Editing a helical minibinder against a Kazal-type inhibitor

The starting design is an 86-residue minibinder whose two long helices lie along its target, serine protease inhibitor Kazal-type 4-like from cartilaginous fishes. The binder's ends meet the target's N-terminal helix, its middle follows an extended loop, and the region around its turn reaches the target's C-terminal stretch.

Target sequence: MKSLPAFALVSMFLVCAVEARKYVTVIEPNCEKYREMFPACPLNFRPVCGSDGVTYDNECMLCFTNWKLKEDVVIEKLEEC

Starting binder sequence: SVEAIIKVHIKAIEKAERIIKSTERQLKRLRKRYKRSLEERRKRGDKSIPRALERARRKLEKELKEDRMIKKLLIIHLTFIIKEAN

Computed backbone of the complex, before any changes:
Amino acid sequence: MKSLPAFALVSMFLVCAVEARKYVTVIEPNCEKYREMFPACPLNFRPVCGSDGVTYDNECMLCFTNWKLKEDVVIEKLEEC
Amino acid sequence: SVEAIIKVHIKAIEKAERIIKSTERQLKRLRKRYKRSLEERRKRGDKSIPRALERARRKLEKELKEDRMIKKLLIIHLTFIIKEAN
Repeated sequence: MKSLPAFALVSMFLVCAVEARKYVTVIEPNCEKYREMFPACPLNFRPVCGSDGVTYDNECMLCFTNWKLKEDVVIEKLEEC
Repeated sequence: SVEAIIKVHIKAIEKAERIIKSTERQLKRLRKRYKRSLEERRKRGDKSIPRALERARRKLEKELKEDRMIKKLLIIHLTFIIKEAN
């Protein structure tokens, strides 16, 4: 089998690509619990990265932005963008 | 060892399948949220679309397409490896 070295190289690349894969997550923010607090969100820094590409200081602030601006931002990361 | 190579490919295919299924579930939820958001916008006279949800949906669809292609290629390679081992 003269093509085996090339086949093996491609095969190992595919395995490595899958092993490096991370679960992609879209998290719906739990905004109902903050509704009574608006506009007075906590000032804590627990950042989340929104699907709009914006880093929010915390989940409450993302939810407040959605409520105020009638937007539908969801969480892509539980950290800064 | 051929057995070790086969095992590595099987594990990679299983991981790809788990990722694909997770992404498919998230897309199903995201499509439902998109429909609700669109309905709410129209009820208030808003003709805009939910761009933040559309961006999230496009990202997941791209990832799903890539993962499905990688899984398909892994199965093809595994089939060849098993055939050459016999």

Structures and outcomes here all come from computer prediction, not from an assay. Each mutant is made from, and compared with, the template, meaning the best design so far. Residues belong to the binder unless marked as the target's.

1. Problem: What does L30F+P50A do to the starting design? Solution: Predicted affinity decreases. In helix 1, Leu30 only grazes target Val26, whereas phenylalanine rests against target Val26 and Val74. In the loop, alanine keeps Pro50's contact with target Asp72. The contacts do not explain the decline, though losing proline may loosen the turn.

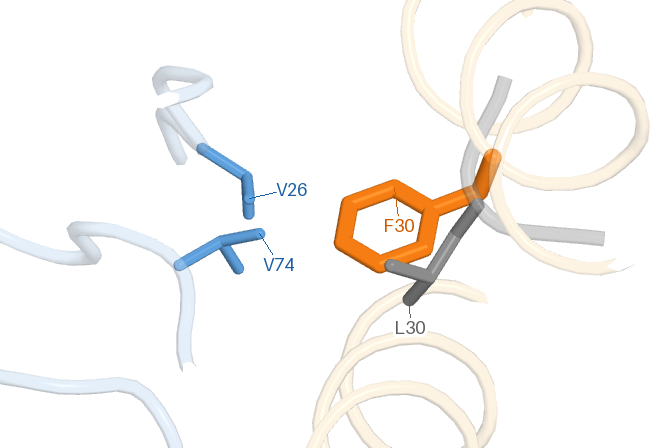
L30F beside target Val26 and Val74, with the old side chain gray, the new one orange and target residues blue. Only one of the repeated predictions is pictured each time, with dashes for its possible hydrogen bonds; the description keeps to bonds found in a majority of the models.

2. Problem: How does K15Q+I81V fare? Solution: It is predicted to bind worse. Lys15 in helix 1 hydrogen-bonds to the backbone of target Val18, Glu19 and Arg21; glutamine keeps only the packing against Val18. Val81 loses isoleucine's light touch on target Phe7 and Ser11. Lysine's charge plausibly suits the exposed carbonyls where the target helix ends.

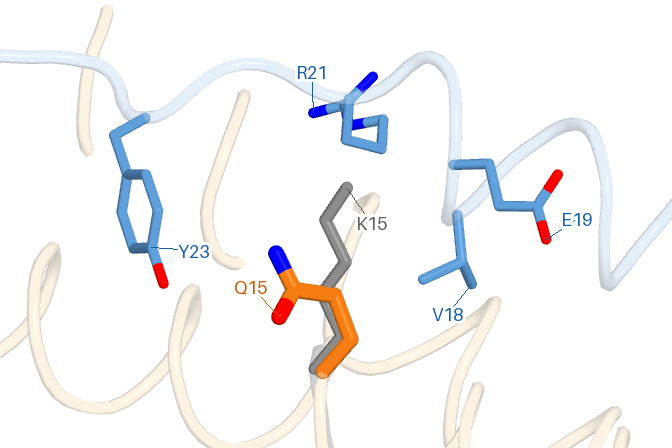
K15Q with target Val18, Glu19, Arg21 and Tyr23.

3. Problem: What follows from R29S+R55M+E63M? Solution: Predicted affinity holds about level. Arg29 and Arg55 have only marginal contacts to lose. In helix 2, Met63 trades glutamate's salt bridge with target Arg21 for packing against it, and still touches target Val24. That bridge appears replaceable.

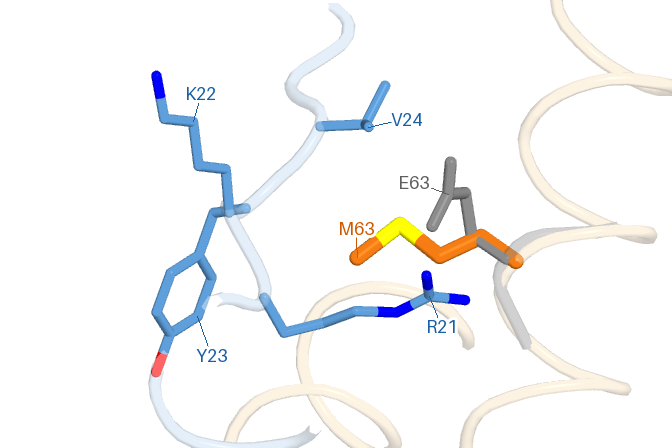
E63M with target Arg21, Lys22, Tyr23 and Val24.

4. Problem: How does E66I+L74F+F80Y, all in helix 2, compare? Solution: It is predicted to bind about as well. Ile66 replaces a salt bridge to target Arg21 with packing. Phe74 extends leucine's contact with target Leu14 and Val15 to Val18, but Tyr80 loses phenylalanine's hold on target Met1 and Phe7. Gains and losses may cancel.

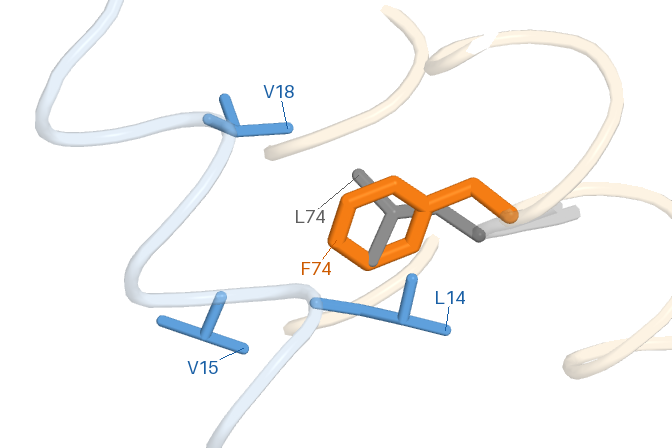
L74F with target Leu14, Val15 and Val18.

5. Problem: What is the effect of R55N+L60M? Solution: Predicted affinity barely moves. Asn55, like arginine, only brushes target Ser51. Leu60 in helix 2 lies against target Val24 and Val26, while methionine keeps just Val26, apparently enough for this greasy patch.

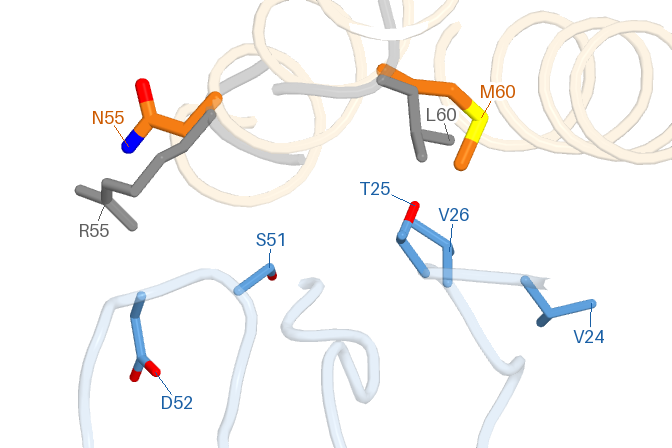
L60M and R55N with target Val24, Thr25, Val26, Ser51 and Asp52.

6. Problem: What happens with D67L+H77N? Solution: Predicted affinity increases, and both edits enter the template. In helix 2, Leu67 packs against target Arg21 where aspartate forms a salt bridge. His77 lies against target Phe7, Val10, Ser11 and Leu14; the smaller asparagine keeps Phe7 and Ser11 and hydrogen-bonds to the serine. A compact polar group may fit this helix face better, but either edit could be responsible.

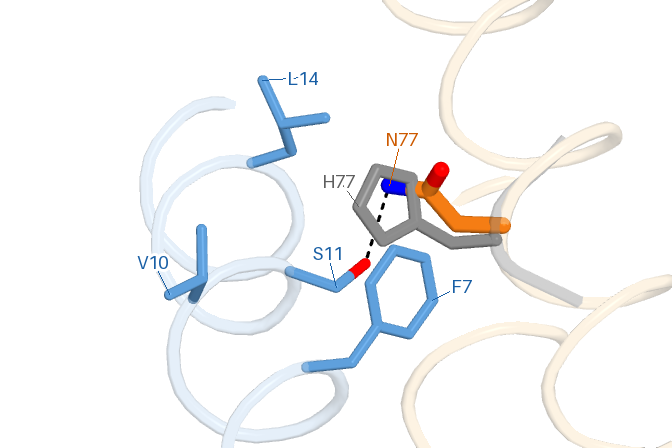
H77N with target Phe7, Val10, Ser11 and Leu14.

7. Problem: How does Q26R+L30M perform? Solution: Predicted affinity decreases sharply. In helix 1, Arg26 keeps glutamine's hydrogen bonds to the backbone of target Val24 and Val26, but its packing shifts from target Thr25 to Val24. Met30 barely reaches target Val26, which Leu30 packs against in this template. The longer side chains may sit poorly along the loop.

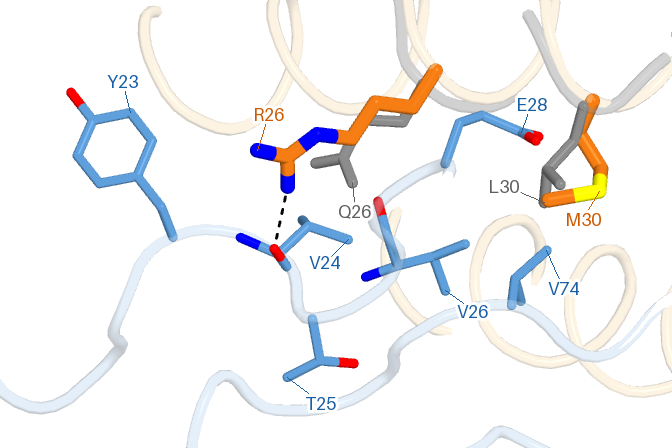
Q26R and L30M with target Tyr23, Val24, Thr25, Val26, Glu28 and Val74.

8. Problem: What comes of H9T+I49P? Solution: This mutant is predicted to bind better and becomes the template. Thr9 keeps histidine's hydrogen bond to target Ser11 but drops its packing on target Ser11 and Val15. Meanwhile Ile5 gains contact with target Met12, and Lys15 forms a salt bridge with target Glu19. Less bulk may let helix 1 settle differently. Neither residue at loop position 49 steadily touches the target, though proline could stiffen the turn.

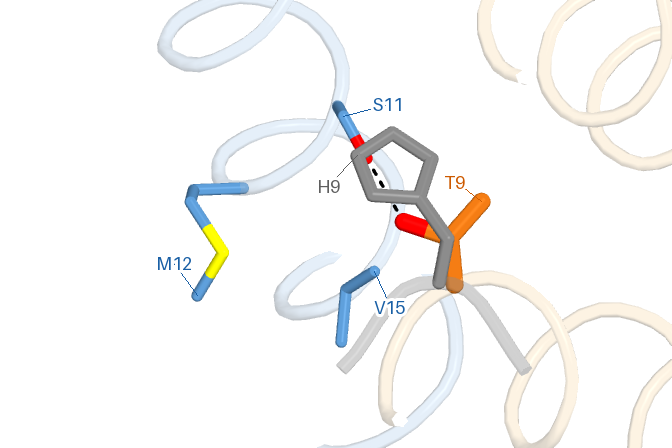
H9T with target Ser11, Met12 and Val15.

9. Problem: Where does I5E+L53A lead? Solution: It is predicted to bind much worse. Ile5, near the start of helix 1, nestles against target Ala8 and Met12; glutamate only skims target Leu4 and Ala8. Ala53 in helix 2 exchanges leucine's packing on target Asp72 for a backbone hydrogen bond. Placing a charge at the nonpolar patch is a likely cost, though the edits are not separated.

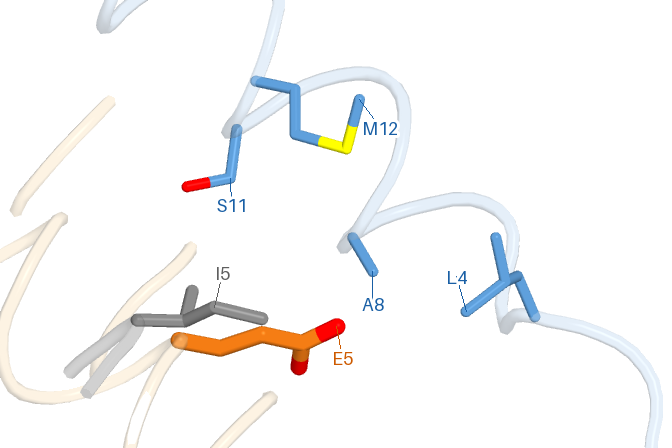
I5E with target Leu4, Ala8, Ser11 and Met12.

10. Problem: What does T9H+I70W do? Solution: Predicted affinity decreases. His9 regains its packing on target Ser11 and Val15, and Trp70 in helix 2 covers target Leu14 and Val18, which isoleucine barely reaches. Yet Ile5 loses target Ala8 and Met12, and the Lys15 salt bridge disappears. This largely reverses mutant 8, suggesting that bulk at position 9 displaces useful contacts.

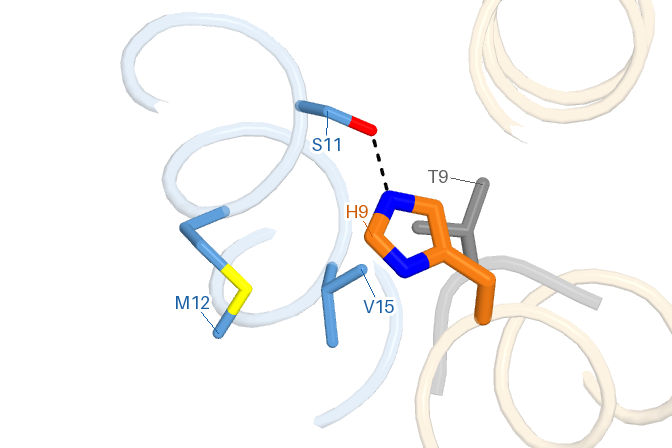
T9H with target Ser11, Met12 and Val15.

11. Problem: How does I5Q+R41N turn out? Solution: A large decrease in affinity is predicted. Gln5 gives up isoleucine's packing on target Ala8 and Met12. Asn41, late in helix 1, loses arginine's salt bridges to target Glu71 and Asp72. Both losses may matter, but with mutant 9 this suggests that position 5 needs a hydrophobic side chain.

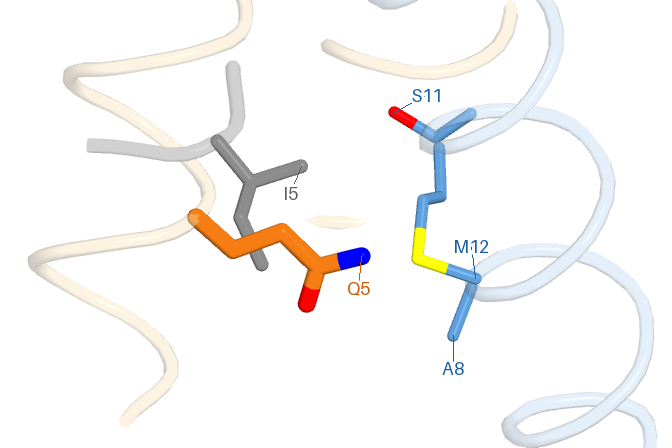
I5Q with target Ala8, Ser11 and Met12.

12. Problem: What about L53I+E63D? Solution: Predicted affinity is essentially unchanged. Ile53 packs on target Asp72 as leucine does. Asp63 keeps the salt bridge to target Arg21 and swaps packing on target Val24 for a hydrogen bond to its backbone. Both edits conserve the side chain's chemistry, which may explain the tolerance.

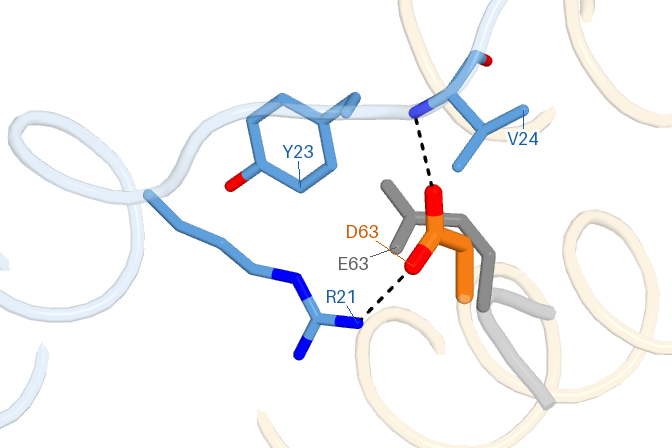
E63D with target Arg21, Tyr23 and Val24.

13. Problem: And E63D+E84D? Solution: The predicted affinity stays much the same. Asp63 behaves as before. At the end of helix 2, Glu84 hydrogen-bonds to the backbone of target Met1 and packs on target Leu4 and Phe7. Aspartate instead bonds to target Ser3 and the backbone of Leu4, still packing on the leucine. The shorter acid seems to find comparable partners.

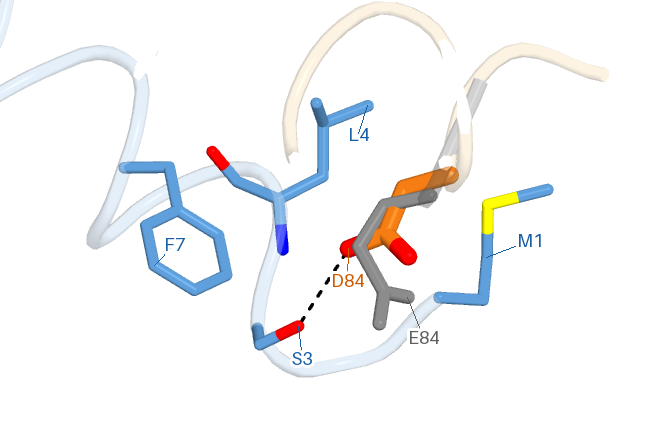
E84D with target Met1, Ser3, Leu4 and Phe7.

14. Problem: What results from I19M+S22V+F80L? Solution: The design is predicted to bind better, so all three edits are carried forward. In helix 1, Met19 keeps isoleucine's contact with target Tyr23 and adds target Arg21. Val22 packs on target Tyr23, where the template's serine makes no steady contact. Leu80, like phenylalanine, touches target Phe7. Nonpolar cover for the tyrosine ring is a plausible cause, although no edit is tested alone.

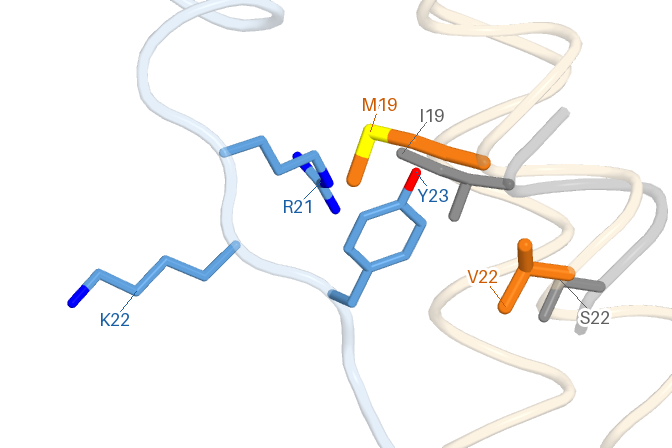
I19M and S22V with target Arg21, Lys22 and Tyr23.

15. Problem: How does R33T+P50K+E66M compare? Solution: Predicted affinity decreases. Thr33 in helix 1 hydrogen-bonds to target Glu28, which the template's arginine barely touches. Lys50 loses most of proline's contact with target Asp72, and Met66 turns a salt bridge with target Arg21 into packing. Mutant 4 tolerates a similar change at 66, while mutant 1 also removes Pro50, so suspicion falls on the turn.

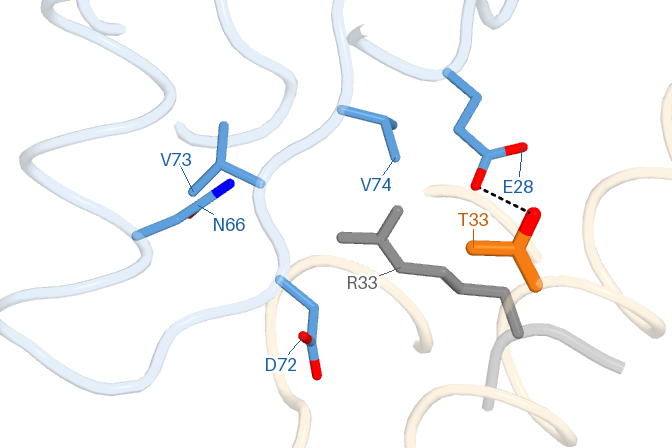
R33T with target Glu28, Asn66, Asp72, Val73 and Val74.

16. Problem: What does Q26R+N77R bring? Solution: It is predicted to bind worse. Arg26 bonds to the backbone of target Val24 rather than Val26 and loses glutamine's packing on target Thr25. Asn77 rests on target Val10 in this template, whereas arginine only grazes target Phe7, Ser11 and Leu14. Thr9 also loses its hydrogen bond. Arginine may be too long for either site.

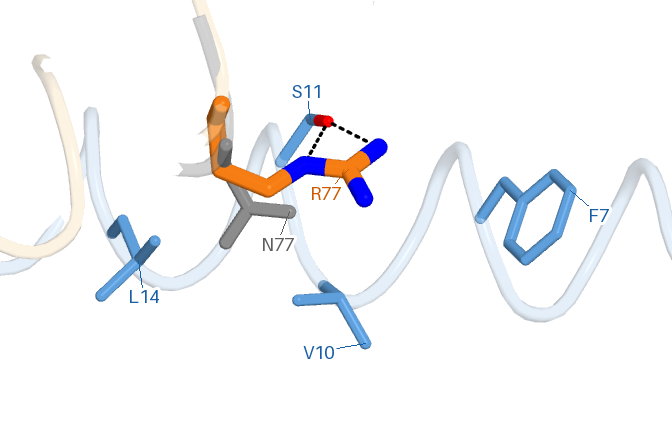
N77R with target Phe7, Val10, Ser11 and Leu14.

The best design overall is mutant 14, carrying H9T+I19M+S22V+I49P+D67L+H77N+F80L. It is predicted to bind far better than the start, with a confidently modelled interface.

Final binder sequence: SVEAIIKVTIKAIEKAERMIKVTERQLKRLRKRYKRSLEERRKRGDKSPPRALERARRKLEKELKELRMIKKLLIINLTLIIKEAN

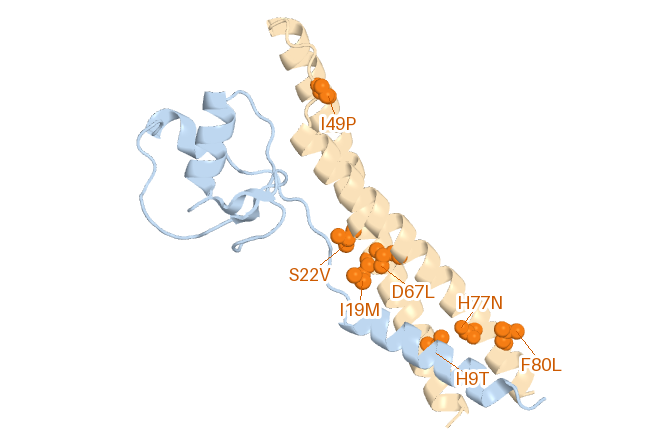
The whole final complex, with the target pale blue, the binder pale orange and side chains that differ from the start as orange spheres.

What does this target want from a binder? Because the edits come in groups, each preference is an inference. Along the target's N-terminal helix, the predictions favor hydrophobic Ile5 against target Met12, nonpolar residues at 73, 74, 80 and 81, and compact polar Thr9 and Asn77. At that helix's end, they favor Lys15, which reaches both the backbone and the charge of target Glu19.

Along the target's loop, the predictions favor nonpolar Met19 and Val22 over target Tyr23, Gln26 bonding to the backbone, and leucine at 30. Near the turn, they favor keeping Pro50 and the positive Arg41 beside target Asp72. Position 55 is permissive, and individual salt bridges to target Arg21 appear dispensable.

The predictions argue against polar or charged residues at 5, bulky ones at 9 and 77, arginine at 26, and replacing Pro50. Added contact alone is a poor guide, since mutants with larger aromatics at 30, 70 or 74 gain packing without gaining predicted affinity.